Student: The target is a bacterial DUF927 domain-containing protein: MNKRSSDLPEKDHIVRYVKPTALREDGSADGSAFLLRLNHKDDAGLSVNWLEVFGHDKRHQLEEVRRLCRLKLSRAGRFVEMNIGTVTREIAKERDSVRIVHKPLEPKGGFEADPSHAEISGLPPGNSDEAMLIGDLIAQCIVSDHPTFNC

The starting design is a 67-residue minibinder: SEEEEEEEEEAEFMKAMEDYIRLYYLLQQLRANGGSGSSAAEDEIEDLLDDALLKLQYLLRRMMRRQ

A model of the two together, with the target as the first chain:
């Protein structure tokens, strides 16, 4: 049974792919990167990837995230990283139902399994004032930002 | 200062508006070609437009809160 936080260890970290359109001109993400789309057919949360499922080496973690990612990645996009416990606690100040839920992906249609997949769930609709506040709180939790591809 | 913050927010909004307009015209060009390219390309641009619209709404609400 969960204690009202996430399914994942609070000491661990997640990354989220941020499309170029959700980046500021200086390359940083703001709260707009963390808003639920209004026209999604499912009420799914925001997709993230749990890094420590791949061990503790940052380079390897990111290589595995990129390799298994089913999203169409852009060179102009970024992966932003944050601590699970920090994000959960900051959002709980505004909305107690928000959780990071581990949702590993099974193999499908030529894609390998992705054990790192998780979601930030329980978010309000992306066009609400509450969602905007929560998006800003999440953006303030970013501790690192990584290019989409190493080179 | 508050004036510098307002100028930066307006510049962000104008940049986001430019991005939206560019994607919009790209989609119209793809549609005008009779879909001879790929419906996957149109779907991708439509997704980008949805994201750009959400960003515009976010920026507008932020600027309105400073009023």

Where do they meet?

Tutor: The target offers a mixed surface, with basic K19, R24 and R37, acidic E25, D30, D129 and D136, and nonpolar L35 and M132. The binder's second helix covers most of it, while its first helix lies by the target's R24 and E25 loop. All structures and binding effects here are predictions and may be mistaken.

Student: The binder's K55, in the second helix, rests against the target's S32. Is K55Y predicted to harm binding?

Tutor: Yes, it is likely harmful, and the mutant has no reliable pose. A rigid, uncharged ring may suit this polar spot less than a flexible lysine.

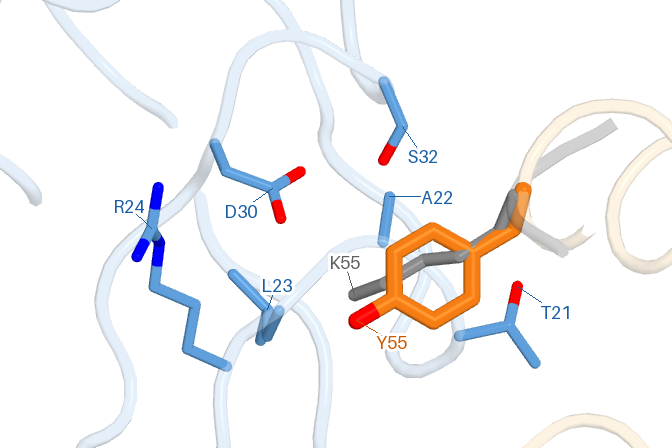
K55Y near the target's T21, D30 and S32, with the old side chain gray, the new one orange and target residues blue. In every panel, a dashed line is a polar contact in that particular model; the description keeps to bonds found in a majority of the models.

Student: Next door, L54 lies against the target's L35 and G126. Does L54V improve predicted binding?

Tutor: No, it is a regression, with no dependable pose. Valine is shorter and less comfortable in a helix, so it may fail to fill the space.

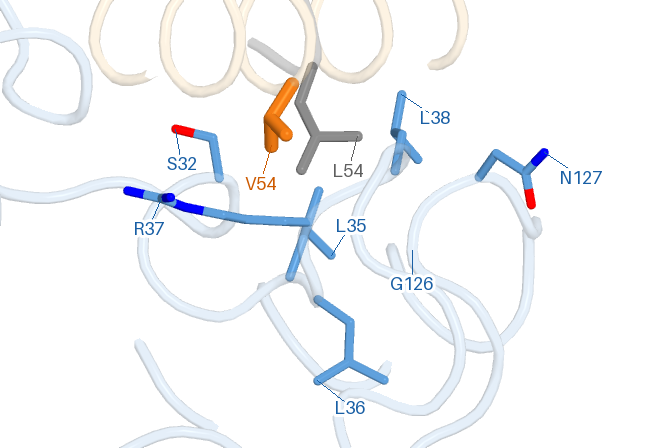
L54V with the target's L35, L38, G126 and N127.

Student: E8, in the first helix, has no lasting target contact. Is E8R expected to outperform the parent sequence?

Tutor: It is, so E8R joins the parent sequence. The arginine has no lasting contact either, leaving the gain unexplained, though it does make a very acidic helix less negative.

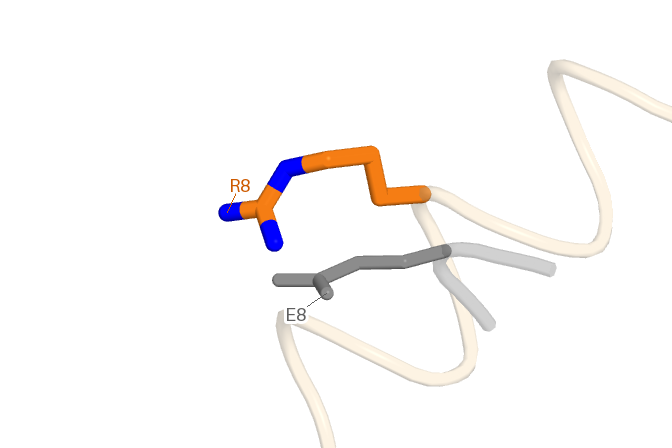
E8R, with no target residue close enough to draw.

Student: L54 now touches the target's L35, R37, L38, G126 and N127, while L59, in the same helix, grazes its D30. Is predicted binding stronger or weaker with L54E+L59W?

Tutor: Much weaker, and no trustworthy pose emerges. Putting a charge against the target's leucines is probably costly, but the bulky tryptophan could also contribute.

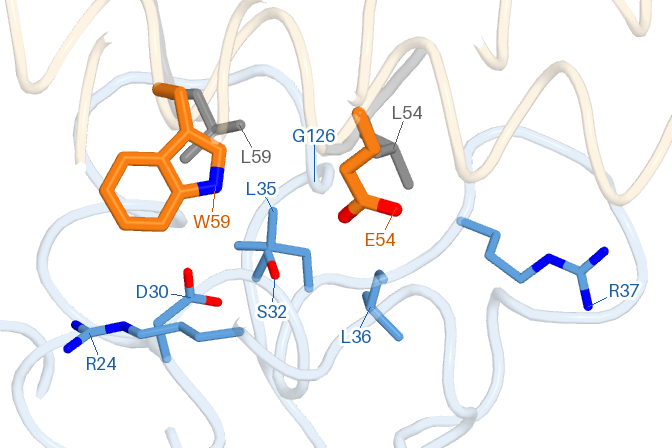
L54E+L59W laid onto the parent's pose, with the target's R24, D30, L35 and G126.

Student: R62, late in the second helix, forms a salt bridge with the target's D30 but sits near its like-charged R24. How would you label the predicted effect of R62E?

Tutor: Detrimental, with the pose left uncertain. Any relief near R24 is presumably outweighed by placing an acid near the target's D30 and D136.

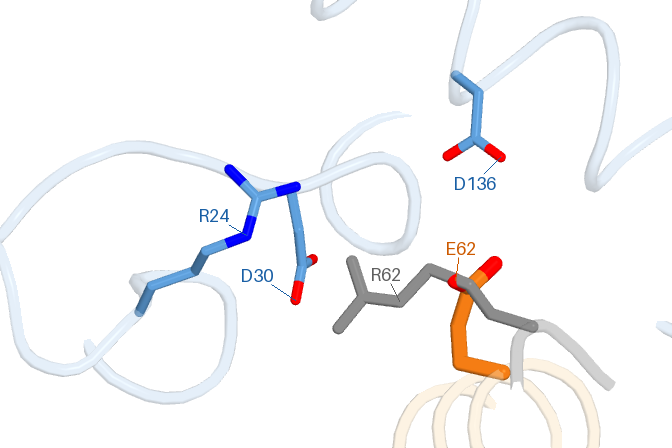
R62E with the target's R24, D30 and D136.

Student: D50, midway along that helix, just brushes the target's N39. Is D50T likely to hurt binding?

Tutor: No, it is likely neutral, and the parent sequence stays. Threonine only skims the target's R37 and N39, suggesting a peripheral position, although the binder's K55 gains a hydrogen bond to the target's T21 backbone.

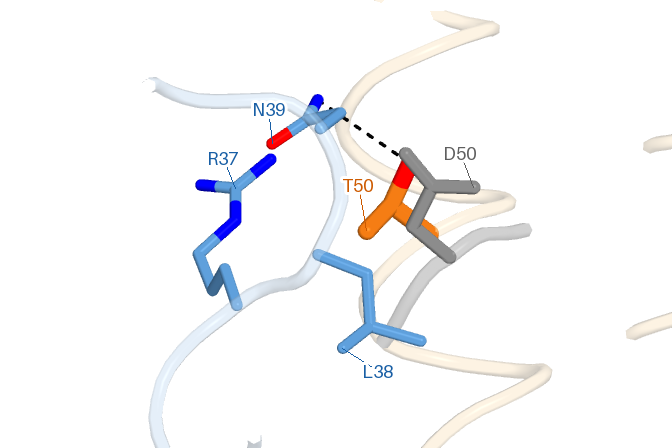
D50T with the target's R37, L38 and N39.

Student: Back to L59 and its faint contact with the target's D30. Does L59Y improve modelled binding?

Tutor: Yes, and it is carried forward. Tyrosine hydrogen-bonds to D30, which leucine's side chain cannot do, and that probably helps. Other contacts shift too: the binder's K55 trades the target's D30 and S32 for its T21 backbone, E12 gains a bond to the target's E25 backbone, and Y58 loses one to its G31.

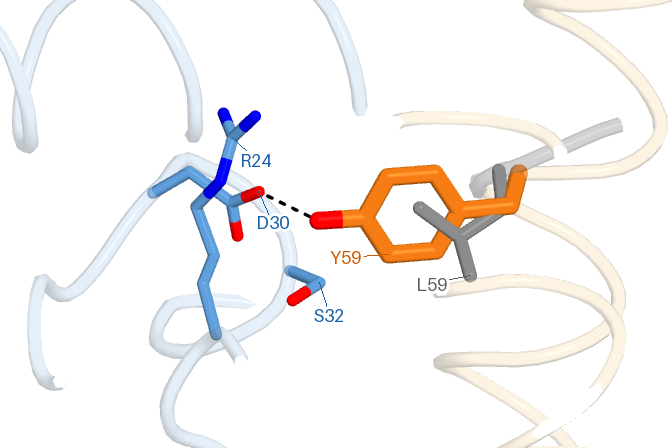
L59Y with the target's R24, D30 and S32.

Student: L54 currently sits against the target's L35, L38, G126 and N127. Would L54Y be predicted to beat the parent sequence?

Tutor: No, they are on par, so leucine stays. Tyrosine keeps much of the packing and hydrogen-bonds to the target's L38 backbone, while the binder's D47 stops packing against the target's R37. With the valine result, this suggests the position needs a sizeable, largely nonpolar side chain.

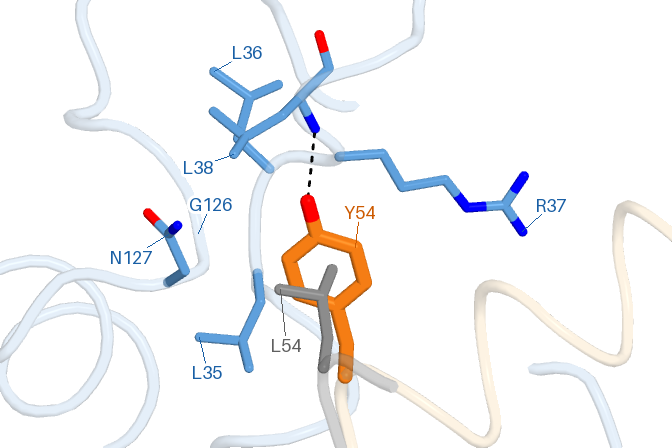
L54Y with the target's L35, R37, L38, G126 and N127.

Student: K15, in the first helix, leans on the target's E25. Is K15R expected to bind more strongly or more weakly?

Tutor: More strongly, and it enters the parent sequence. Arginine keeps that contact and adds a hydrogen bond to the target's L23 backbone, plausibly through its longer reach and broader charged tip. The binder's D50 also gains a hydrogen bond to the target's N39.

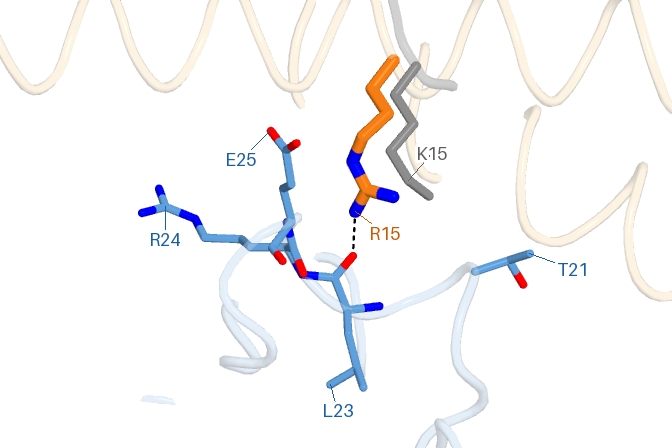
K15R with the target's L23, R24 and E25.

Student: K55 now hydrogen-bonds to the target's backbone at T21 and L23. Is K55R predicted to be beneficial, detrimental or neutral?

Tutor: Neutral, so lysine remains. Arginine keeps the T21 bond and exchanges the L23 bond for packing on the target's A22. Either long, positive side chain seems to serve.

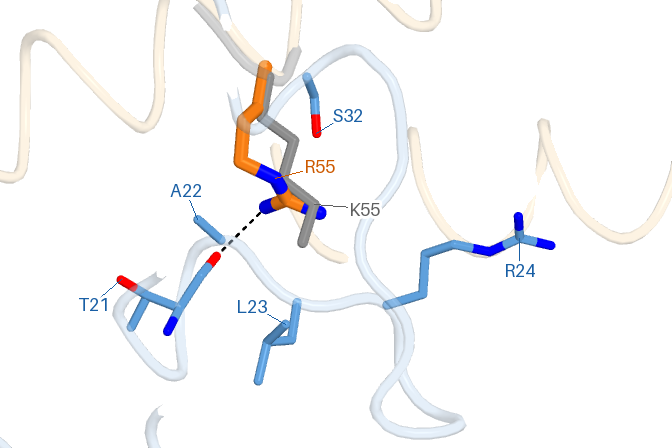
K55R with the target's T21, A22 and L23.

Student: D47, in the second helix, packs and forms a salt bridge with the target's R37, and K55 has those backbone bonds. Is D47L+K55H likely to harm binding?

Tutor: Yes, it is likely harmful. Leucine hardly reaches R37, and histidine gives up the backbone bonds to touch the target's A22 and hydrogen-bond to its S32. The binder's E5 also loses its salt bridge with the target's R24. Either replacement could be responsible.

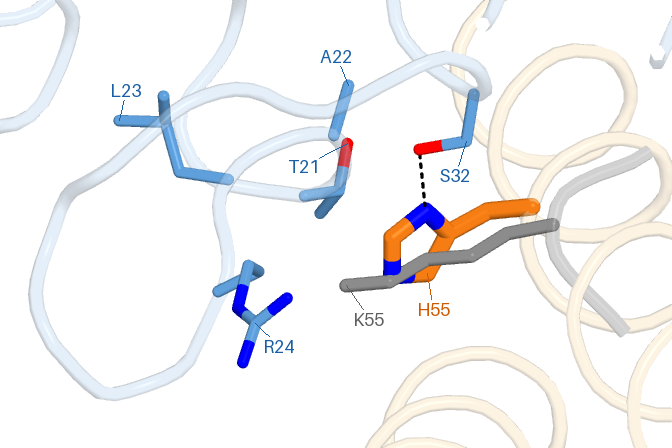
K55H with the target's T21, A22, L23 and S32.

Student: E12, in the first helix, lies against the target's R24 and hydrogen-bonds to its E25 backbone. Is E12D a predicted improvement?

Tutor: No, it is neither better nor worse, and is not kept here. Aspartate retains those contacts and adds a salt bridge with R24, but the binder's D50 loses its bond to the target's N39, perhaps offsetting that.

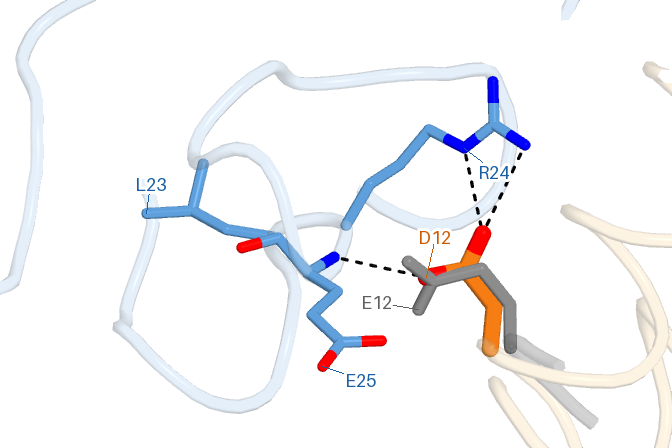
E12D with the target's L23, R24 and E25.

Student: E12 has the same contacts, and the binder's R8 sits near the target's like-charged R24. Should R8F+E12R outperform the parent sequence in the predictions?

Tutor: No, it underperforms. Phenylalanine packs on R24, and the new arginine turns to the target's T21 and L23 backbone. The binder's R15 loses its hold on the target's L23 and E25, so the arginines may compete, though neither replacement is isolated.

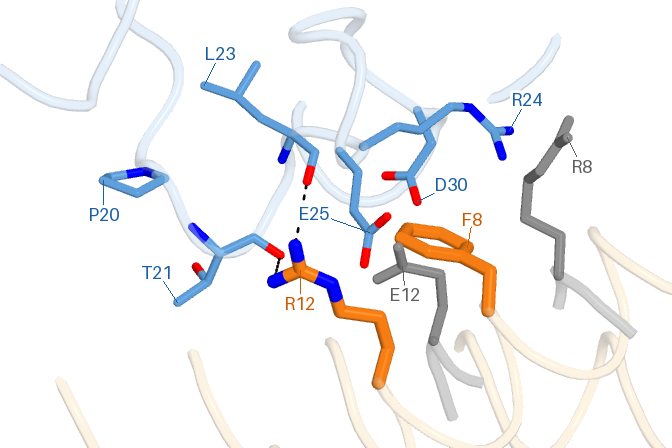
R8F+E12R with the target's T21, L23, R24 and E25.

Student: D47 still pairs with the target's R37, and neighbouring L48 touches its T21. Is predicted binding stronger or weaker for D47Q+L48D?

Tutor: Stronger, and both are carried forward. Glutamine packs on R37 without the salt bridge, while D48 pairs with the target's K19 and the binder's D43 with its K41. Some packing by the binder's L54 and R61 is lost. The acid may be better placed on this basic patch, but the credit cannot be divided.

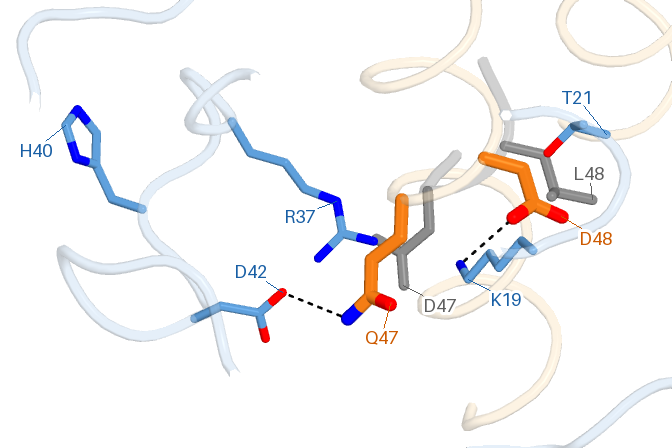
D47Q+L48D with the target's K19, T21 and R37.

Student: E9, in the first helix, has no steady partner, and E44, in the second, grazes the target's K19 and K72. Which label fits the prediction for E9Y+E44R?

Tutor: Neutral, so neither is kept. Neither new side chain holds a target contact, suggesting that both lie outside the main interface. The binder's E5 loses its salt bridge with the target's R24 at no evident cost.

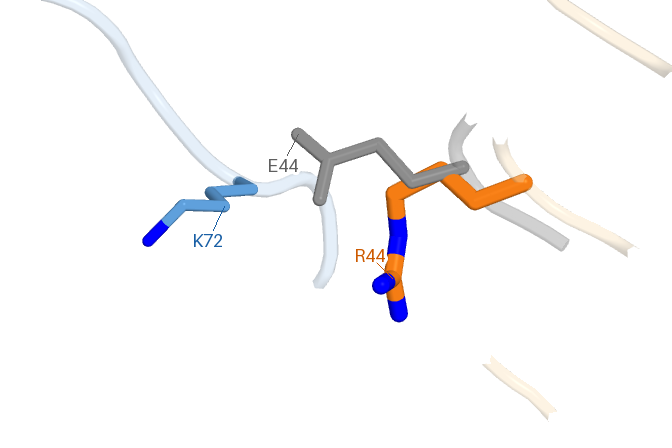
E44R with the target's K72.

Student: A11, in the first helix, makes no steady contact. E12 touches the target's R24 and bonds to its E25 backbone, close to that residue's negative charge. Is A11V+E12D likely to be harmful?

Tutor: No, it is likely beneficial, and both join the parent sequence. Valine packs against E25, while aspartate keeps the backbone bond, forms a salt bridge with R24 and avoids the like-charge approach. E12D alone is neutral in an earlier parent, which points to valine or the combination, but A11V is never tested alone.

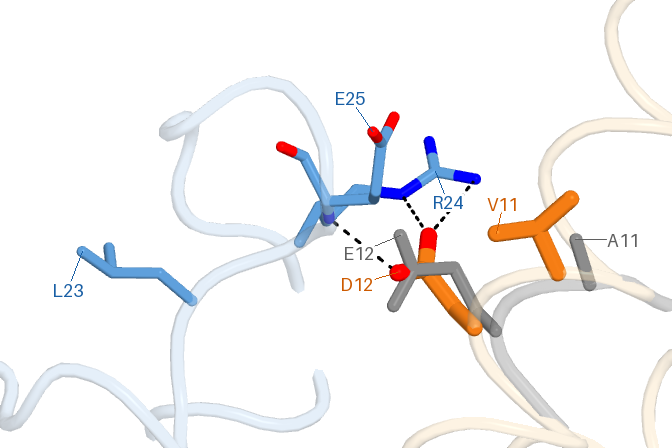
A11V+E12D with the target's L23, R24 and E25.

Student: The binder's D19, further along the first helix, rests on the target's T21. Does D19Y improve predicted binding?

Tutor: No, it comes out about equal, and aspartate stays. Tyrosine also rests on T21, so this contact seems undemanding. New contacts elsewhere, including the binder's E44 with the target's K72, bring no clear gain.

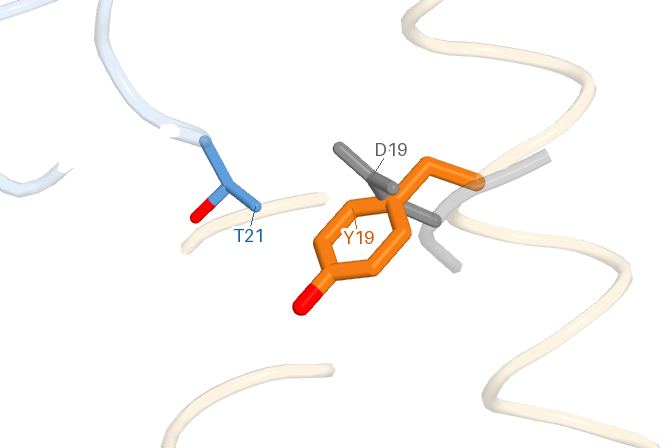
D19Y with the target's T21.

Student: Which design comes out best overall?

Tutor: The one carrying E8R+A11V+E12D+K15R+D47Q+L48D+L59Y, which is predicted to bind far better than the start, with a confidently modelled interface: SEEEEEEREEVDFMRAMEDYIRLYYLLQQLRANGGSGSSAAEDEIEQDLDDALLKLQYYLRRMMRRQ

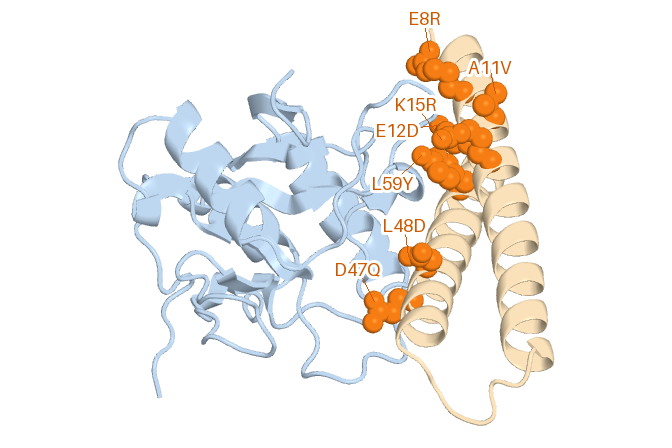
The final complex, with the target pale blue, the binder pale orange and side chains that differ from the start as orange spheres.

Student: So what does this target want from a binder?

Tutor: On the second helix, the predictions favor leucine or tyrosine at 54 against the target's L35 and G126, lysine or arginine at 55 for its T21 backbone, and tyrosine at 59 for its D30. The binder's Y58 and R61, never varied, sit on the target's M132 and bond to its D136 and D129 respectively. Charges should complement the target: acids at 48 and 51 for its K19 and R37, with glutamine at 47 alongside, and arginine at 62 for its D136.

On the first helix, they favor valine at 11, an acid at 12 and arginine at 15 to hold the target's L23 to E25 loop, plus arginine at 8 for unclear reasons. They argue against valine at 54, tyrosine at 55 and glutamate at 62. An acid at 54, histidine at 55 and arginine at 12 are also suspect, though each appears only alongside another replacement.